Mutating a minibinder against a GNAT family N-acetyltransferase

The target is a GNAT family N-acetyltransferase from Lactobacillales, or possibly one domain of it: MIKKLDEINSNQLQYIYTIWLTSNIETHFYINPVFWNSMEIVVKEEFLKANIFIFEHNGEIEGFIGLQDNYIAGLFVKKEKRNYGIGKLLLNEVKKTKNNLMLSVYQKNKKAISFYENEGFKIIEEQLDENTNELEYKMIWNHNI

The starting design is a 63-residue minibinder: MSEFEEVFKAFKKGFNEKDVDKFVELVEEFKENGEKDEEKRKELLKYQRLILKLLRKMFNFFF

Backbone model:
């Protein structure tokens, strides 16, 4: 079941933070996990500012999507629950109330680009991020396209 | 130029284990000293926010 969190309580905040934390530690196992732990305060700040939608199953949060207006700030699914369509379900829920959705992604992140293209997003802008020397894409989904 | 700023500039050129370990050392030194230095606290938070923005683009928190 998907629901929007109007006011995030401390248990919910800890749950979504734990999903963020374990996802990054597992995906980026070559990075010292203390680094990910050190980011807790600022990550939780961002979650409190965002519009959060969660996917719940059997009383447990299994994934969430965070929005800032029409901008997708993050989409996370527990490792053991990936590939069951939870990411697609979360996106479809936010699409119901929006005329468009946007995100930024570096070109080298082919998995994220492929996922969003399959979900109806298109690349509309390409720009060199001069600070990182990385090619950055802006992707958009429009309700009527 | 602060040590946090130097590590952040290195992260922009490439996110690697050596620069991560240096950042972790700086955070641990801040915590171990137990100082409530408002300027250092604000500086740490500033760079943690900047690093988080970089991570969103670089690693794309999508699964």
């Amino acid at each position: 079941m998907i629901k929007k969190l109007d006011e995030i309580n401390s248990n919910q905040l800890q749950y979504i933070y734990t999903i963020w934390l374990t996802s990054n530690i597992e995906t980026h196992f070559y990075i010292n996990p203390v680094f990910w732990n050190s980011m807790e305060i600022v990550v939780k700040e961002e979650f409190l500012k965002a519009n959060i939608f969660i996917f719940e199953h059997n009383g447990e949060i299994e994934g969430f999507i965070g929005l800032q207006d029409n901008y997708i700030a993050g989409l996370f699914v527990k490792k053991e629950k990936r590939n069951y369509g939870i990411g697609k379900l979360l996106l479809n829920e936010v699409k119901k109330t929006k005329n468009n959705l946007m995100l930024s992604v570096y070109q080298k992140n082919k998995k994220a680009i492929s996922f969003y293209e399959n979900e109806g997003f298109k690349i509309i802008e390409e720009q060199l991020d001069e600070n990182t020397n990385e090619l950055e894409y802006k992707m958009i989904w429009n309700h009527n396209i | 130029m602060s040590e946090f700023e130097e590590v952040f500039k290195a992260f922009k050129k490439g996110f690697n284990e050596k620069d991560v370990d240096k950042f972790v050392e700086l955070v641990e030194e801040f915590k171990e000293n137990g100082e409530k230095d408002e300027e250092k606290r604000k500086e740490l938070l500033k760079y943690q926010r900047l690093i988080l923005k970089l991570l969103r683009k670089m690693f794309n928190f999508f699964f």

The site includes a hydrophobic patch formed by target Ile31, Phe35, Trp36 and Met39. The binder's third helix crosses it and also meets target Val42, Tyr106 and several acidic residues, while its C-terminal tail reaches target Leu75 and Phe76. All structures and outcomes here are model predictions, not experimental results.

Each mutant is compared with its parent, the best design so far. Residues belong to the binder unless marked as the target's.

Problem: Would you keep the F15T/L54Y mutant or drop it?

Solution: Drop it; predicted binding suffers greatly. Loop residue Phe15 rests against target Ile31 and Phe35, whereas the small, polar threonine only grazes target Tyr30. Tyr54 gains packing with target Tyr106 and Thr132, apparently too little to compensate.

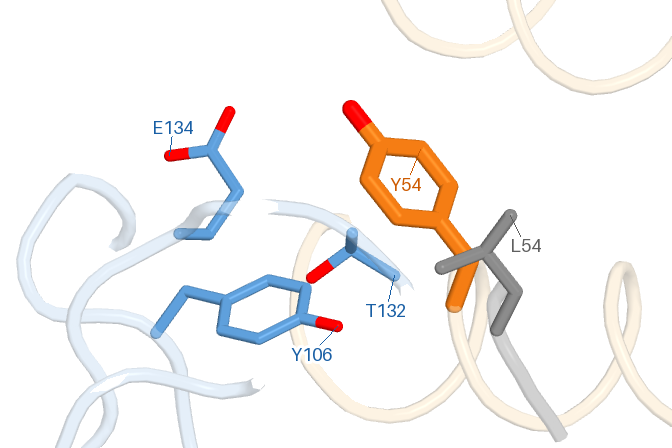
L54Y beside target Tyr106, Thr132 and Glu134, with the old side chain gray, the new one orange and target residues blue. Only one of the repeated predictions is pictured each time, with dashes for its possible hydrogen bonds; the description keeps to bonds found in a majority of the models.

Problem: You need a binder at least as good as the parent. Does V20E/V27E/R49G clear that bar?

Solution: No, it is predicted to fall far short, and it cannot be placed reliably on the target. In the parent, Val20 covers target Ile31 and Phe35, Val27 brushes target Ser38, and Arg49 forms a salt bridge with target Glu45. A charge on the hydrophobic patch and a flexible glycine in helix 3 could both contribute.

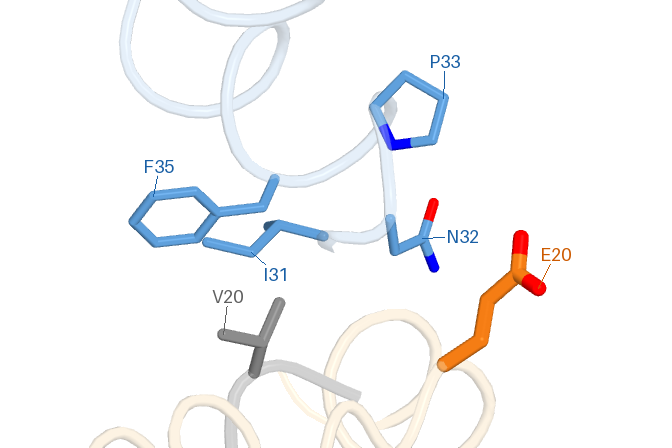
V20E laid onto the parent's pose, near target Ile31, Asn32 and Phe35.

Problem: How is binding affected by V20H/F61Y?

Solution: Very negatively, in the prediction. The more polar His20 keeps target Ile31 but loses target Phe35, as does Phe15. That may outweigh the gains in the tail, where Tyr61 hydrogen-bonds to the backbone of target Ser104 and meets target Ala112 and Tyr116.

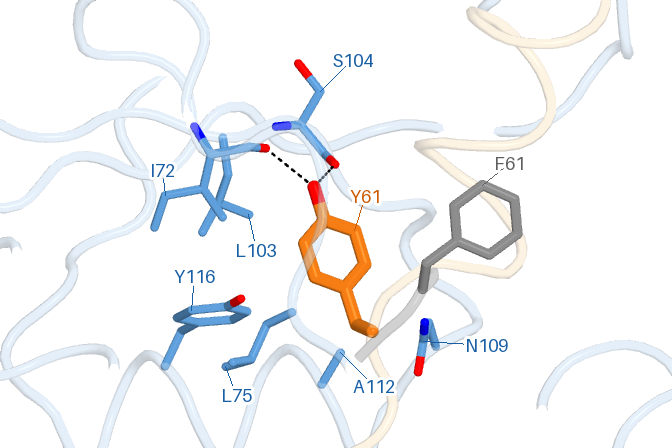
F61Y among target Leu75, Ser104, Ala112 and Tyr116.

Problem: Is K12L/K53E a worse binder than the parent?

Solution: No, it is predicted to bind better, and it becomes the parent. Leu12 in helix 1 touches target Asn131 and Thr132 just as lysine did, and position 53 has no lasting contact either way. Phe62 picks up target Asn24, but the contacts do not clearly explain the gain.

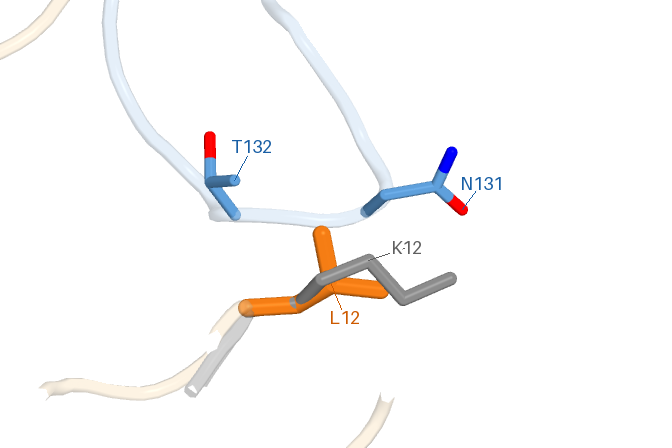
K12L next to target Asn131 and Thr132.

Problem: Is the A10L/E17A/F62I mutant a stronger binder?

Solution: Yes, it is modelled as stronger, and all three mutations carry forward. Position 10 stays off the interface, and Ala17 now skims target Tyr30 and Ile31. Phe62 lay against target Ser23, Asn24, Thr27 and Phe76, with a backbone hydrogen bond to target Leu75, while Ile62 makes only glancing contacts. These changes leave the improvement unexplained.

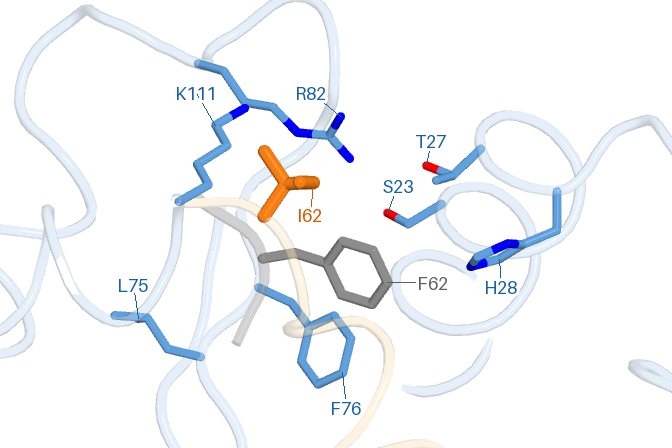
F62I near target Ser23, Thr27, Leu75 and Phe76.

Problem: Would F15S/K57W hurt how this binder sticks to the target?

Solution: Yes, it is predicted to hurt badly. Ser15 gives up the ring's contacts with target Ile31, Phe35 and Trp36. Lys57 lay along target Tyr106 and paired with target Glu136; in a shifted pose, bulky Trp57 sits by target Glu46, Phe47 and Ala73. Either mutation could be responsible.

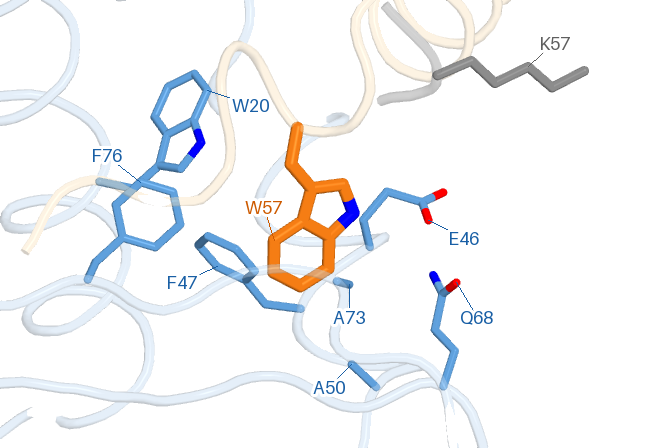
K57W with the parent laid onto the new pose, near target Trp20, Glu46, Phe47 and Ala73.

Problem: Would you keep V20F/F23A/I62E or drop it?

Solution: Drop it; computed binding is far weaker. Glu62 gains a salt bridge to target Arg82 and backbone hydrogen bonds to target Leu75 and Val77. However, positions 15, 20 and 23 all lose target Phe35, suggesting that polar gains in the tail cannot make up for uncovering that ring.

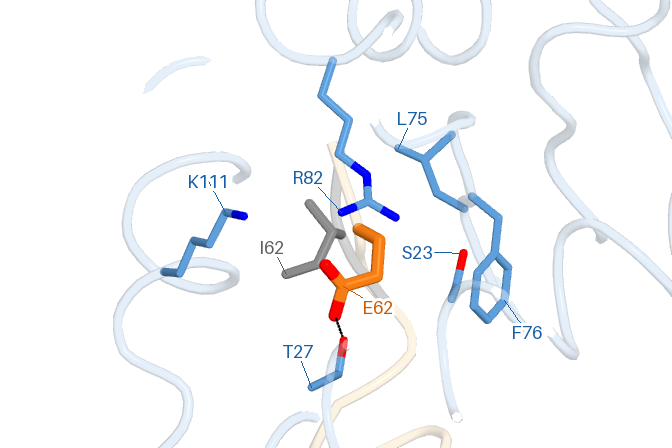
I62E beside target Leu75, Phe76 and Arg82.

Problem: Does F15I/R49Y/L52G at least match the parent?

Solution: No, the prediction puts it far behind, with no dependable bound arrangement. The mutations remove the Phe15 ring from the hydrophobic patch, the Arg49 charge that paired with target Glu45, and the Leu52 side chain that met target Val43 and Glu46. Their effects cannot be separated.

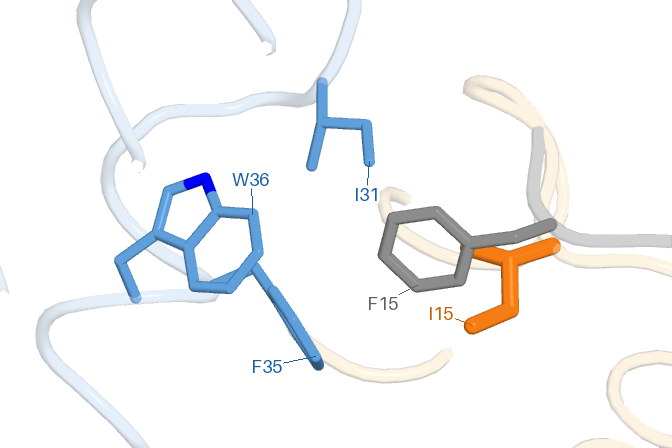
F15I with target Ile31, Phe35 and Trp36.

Problem: What does L45I/L54P/L55V do to binding?

Solution: Predicted binding drops sharply. Ile45 remains peripheral and Pro54 meets target Thr132, but the shorter Val55 loses target Trp36 while keeping target Phe35. Phe15 also leaves the patch for target Tyr106. Proline lacks the amide hydrogen that a helix uses, so distortion of helix 3 may contribute.

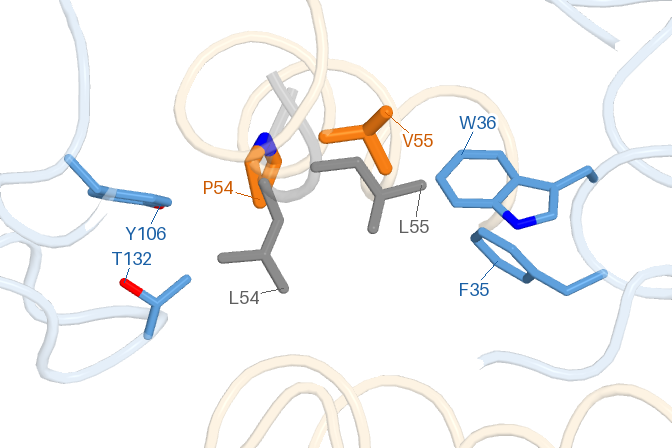
L54P/L55V near target Phe35, Trp36, Tyr106 and Thr132.

Problem: Is the binder worse after K57L/F59L?

Solution: No, it is expected to bind about the same, and the parent stays. Leu57 loses the salt bridge but still lies against target Tyr106 and Glu136, while position 59 trades target His28 for target Trp36. The charge at 57 therefore seems dispensable, at least alongside Leu59.

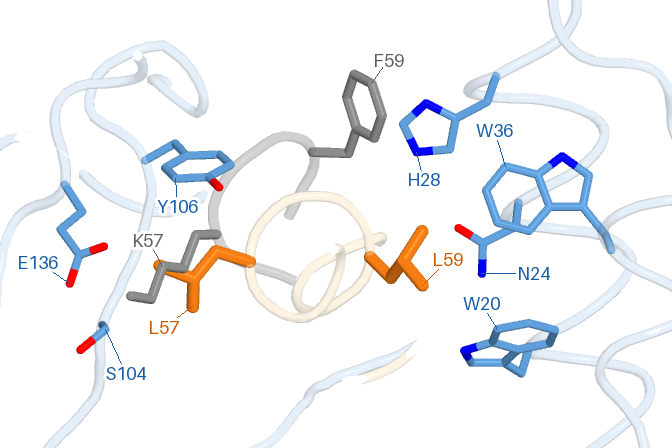
K57L/F59L among target His28, Trp36, Tyr106 and Glu136.

Problem: Does F15L/A17L make a stronger binder?

Solution: No, it is modelled as much weaker. Leu17 settles against target Ile31, and Leu15 keeps that residue but loses target Phe35 and Trp36. Hydrophobicity alone seems insufficient at 15, where a broad, flat ring can span all three.

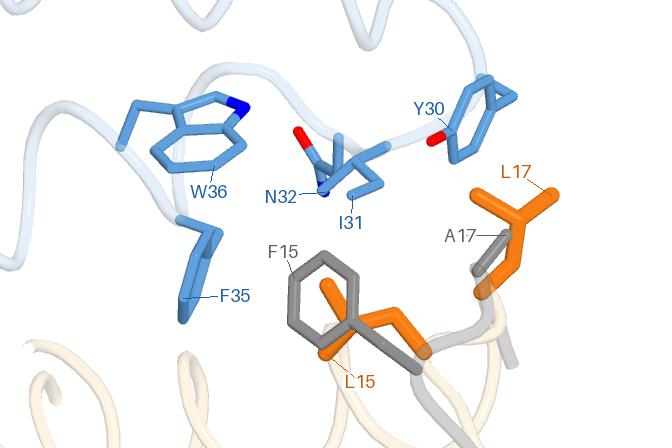
F15L/A17L beside target Tyr30, Ile31, Phe35 and Trp36.

Problem: Would A17G/Q48W/K57R weaken the binder's hold?

Solution: Yes, severely in the prediction, which finds no trustworthy pose. In the parent, Gln48 hydrogen-bonds to the backbone of target Ser38 and fits against target Met39 and Val42, where tryptophan may be too large. Gly17 could also loosen helix 2, and Arg57 keeps the charge near target Glu136 but changes its shape.

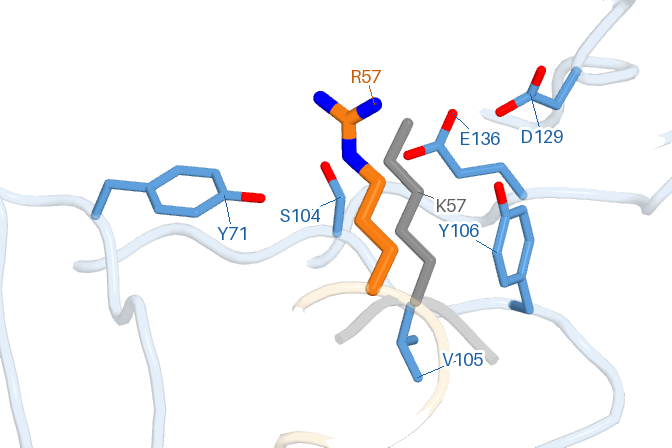
K57R near target Tyr106, Asp129 and Glu136.

Problem: Should L54A/K57P be kept or dropped?

Solution: Dropped; predicted binding suffers heavily. Ala54 gains a backbone hydrogen bond to target Asn131. Pro57 loses the salt bridge and the backbone bond to target Tyr106, and Phe15 slips off target Phe35 and Trp36. Since the Leu57 mutant tolerates losing both bonds, proline's strain on the helix is a likelier cause.

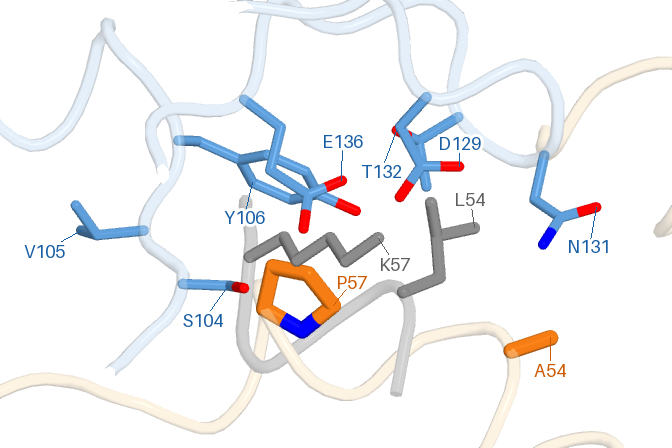
L54A/K57P among target Tyr106, Asn131 and Glu136.

Problem: You need to equal or beat the parent. Does E43D/F63Y qualify?

Solution: Yes, it is predicted to surpass the parent, and it takes its place. Position 43 remains off the interface. Phe63 touched target Leu75 and Phe115; Tyr63 instead nestles against target Ser23, Asn24, Thr27 and Phe76. It hydrogen-bonds to target Asn24 and His28 and pairs its backbone with target Leu75 and Val77. A ring with a hydroxyl plausibly suits this partly polar pocket, though F63Y is not tested alone.

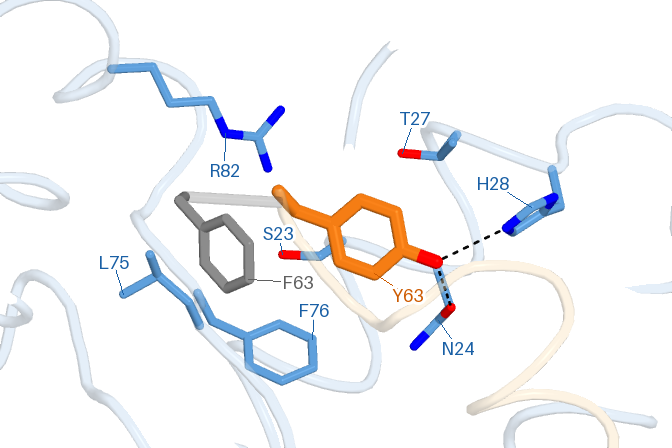
F63Y with the parent laid onto the new pose, near target Asn24, His28, Leu75 and Phe76.

Problem: How does binding respond to F11L/L12D?

Solution: It is computed to be far worse, and the binder's placement becomes uncertain. In the parent, Phe11 only brushes target Phe35 and Leu12 meets target Asn131, which hardly explains so large a loss. Aspartate's poor fit in helices or altered packing within the binder might matter.

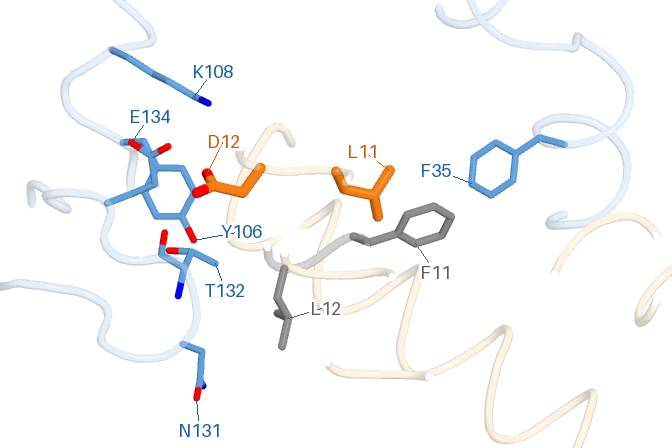
F11L/L12D laid onto the parent's pose, near target Phe35, Asn131 and Thr132.

Problem: Does L12A/V20A/F61P bind worse than the parent?

Solution: Yes, it is predicted to bind worse, so the parent stays. Position 12 moves from target Asn131 to target Thr132, and Ala20 keeps valine's partners with less bulk. Pro61 cannot donate a backbone hydrogen bond, and the one to target Leu75 disappears. It packs against target Ala112 and Tyr116 as Asn60 and Ile62 each lose a contact there, so a rearranged tail may share the blame.

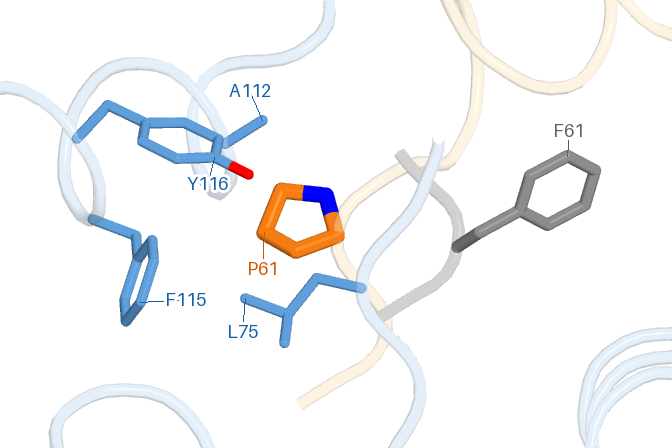
F61P with the parent laid onto the new pose, near target Leu75, Ala112, Phe115 and Tyr116.

The best design carries A10L/K12L/E17A/E43D/K53E/F62I/F63Y and is predicted to bind far better than the start: MSEFEEVFKLFLKGFNAKDVDKFVELVEEFKENGEKDEEKRKDLLKYQRLILELLRKMFNFIY

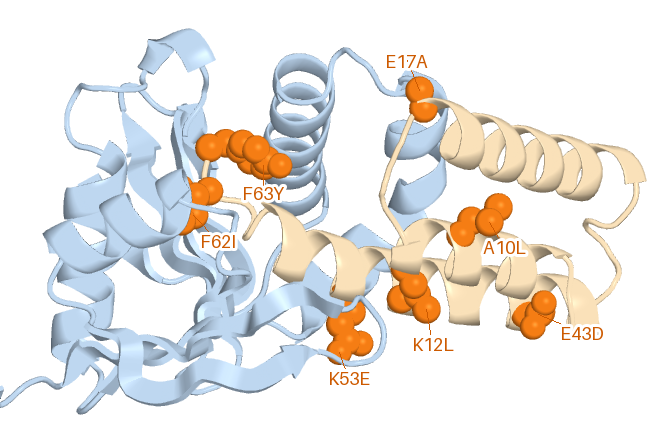
The final complex, with the target pale blue, the binder pale orange and side chains that differ from the start as orange spheres.

The predictions favor a binder that keeps target Ile31, Phe35 and Trp36 covered, using an aromatic ring at 15, a compact hydrophobic residue such as valine at 20, and nonpolar Phe23, Val24, Ile51 and Leu55. Every mutant that replaces Phe15 or Val20 fares worse, though always with other mutations present. Along helix 3, the favored designs retain Gln48 for its hydrogen bond, Arg49 opposite target Glu45 and Leu52 for packing, while 57 appears to accept lysine or leucine against target Tyr106.

In the tail, the predictions favor backbone pairing with target Leu75 and Val77, a hydrophobic Ile62 against target Ala112, Phe115 and Tyr116, and a tyrosine at 63 reaching target Asn24 and His28. They argue against polar residues on the hydrophobic patch, proline or glycine in helix 3, proline at 61, and new contacts gained at the cost of covering target Phe35.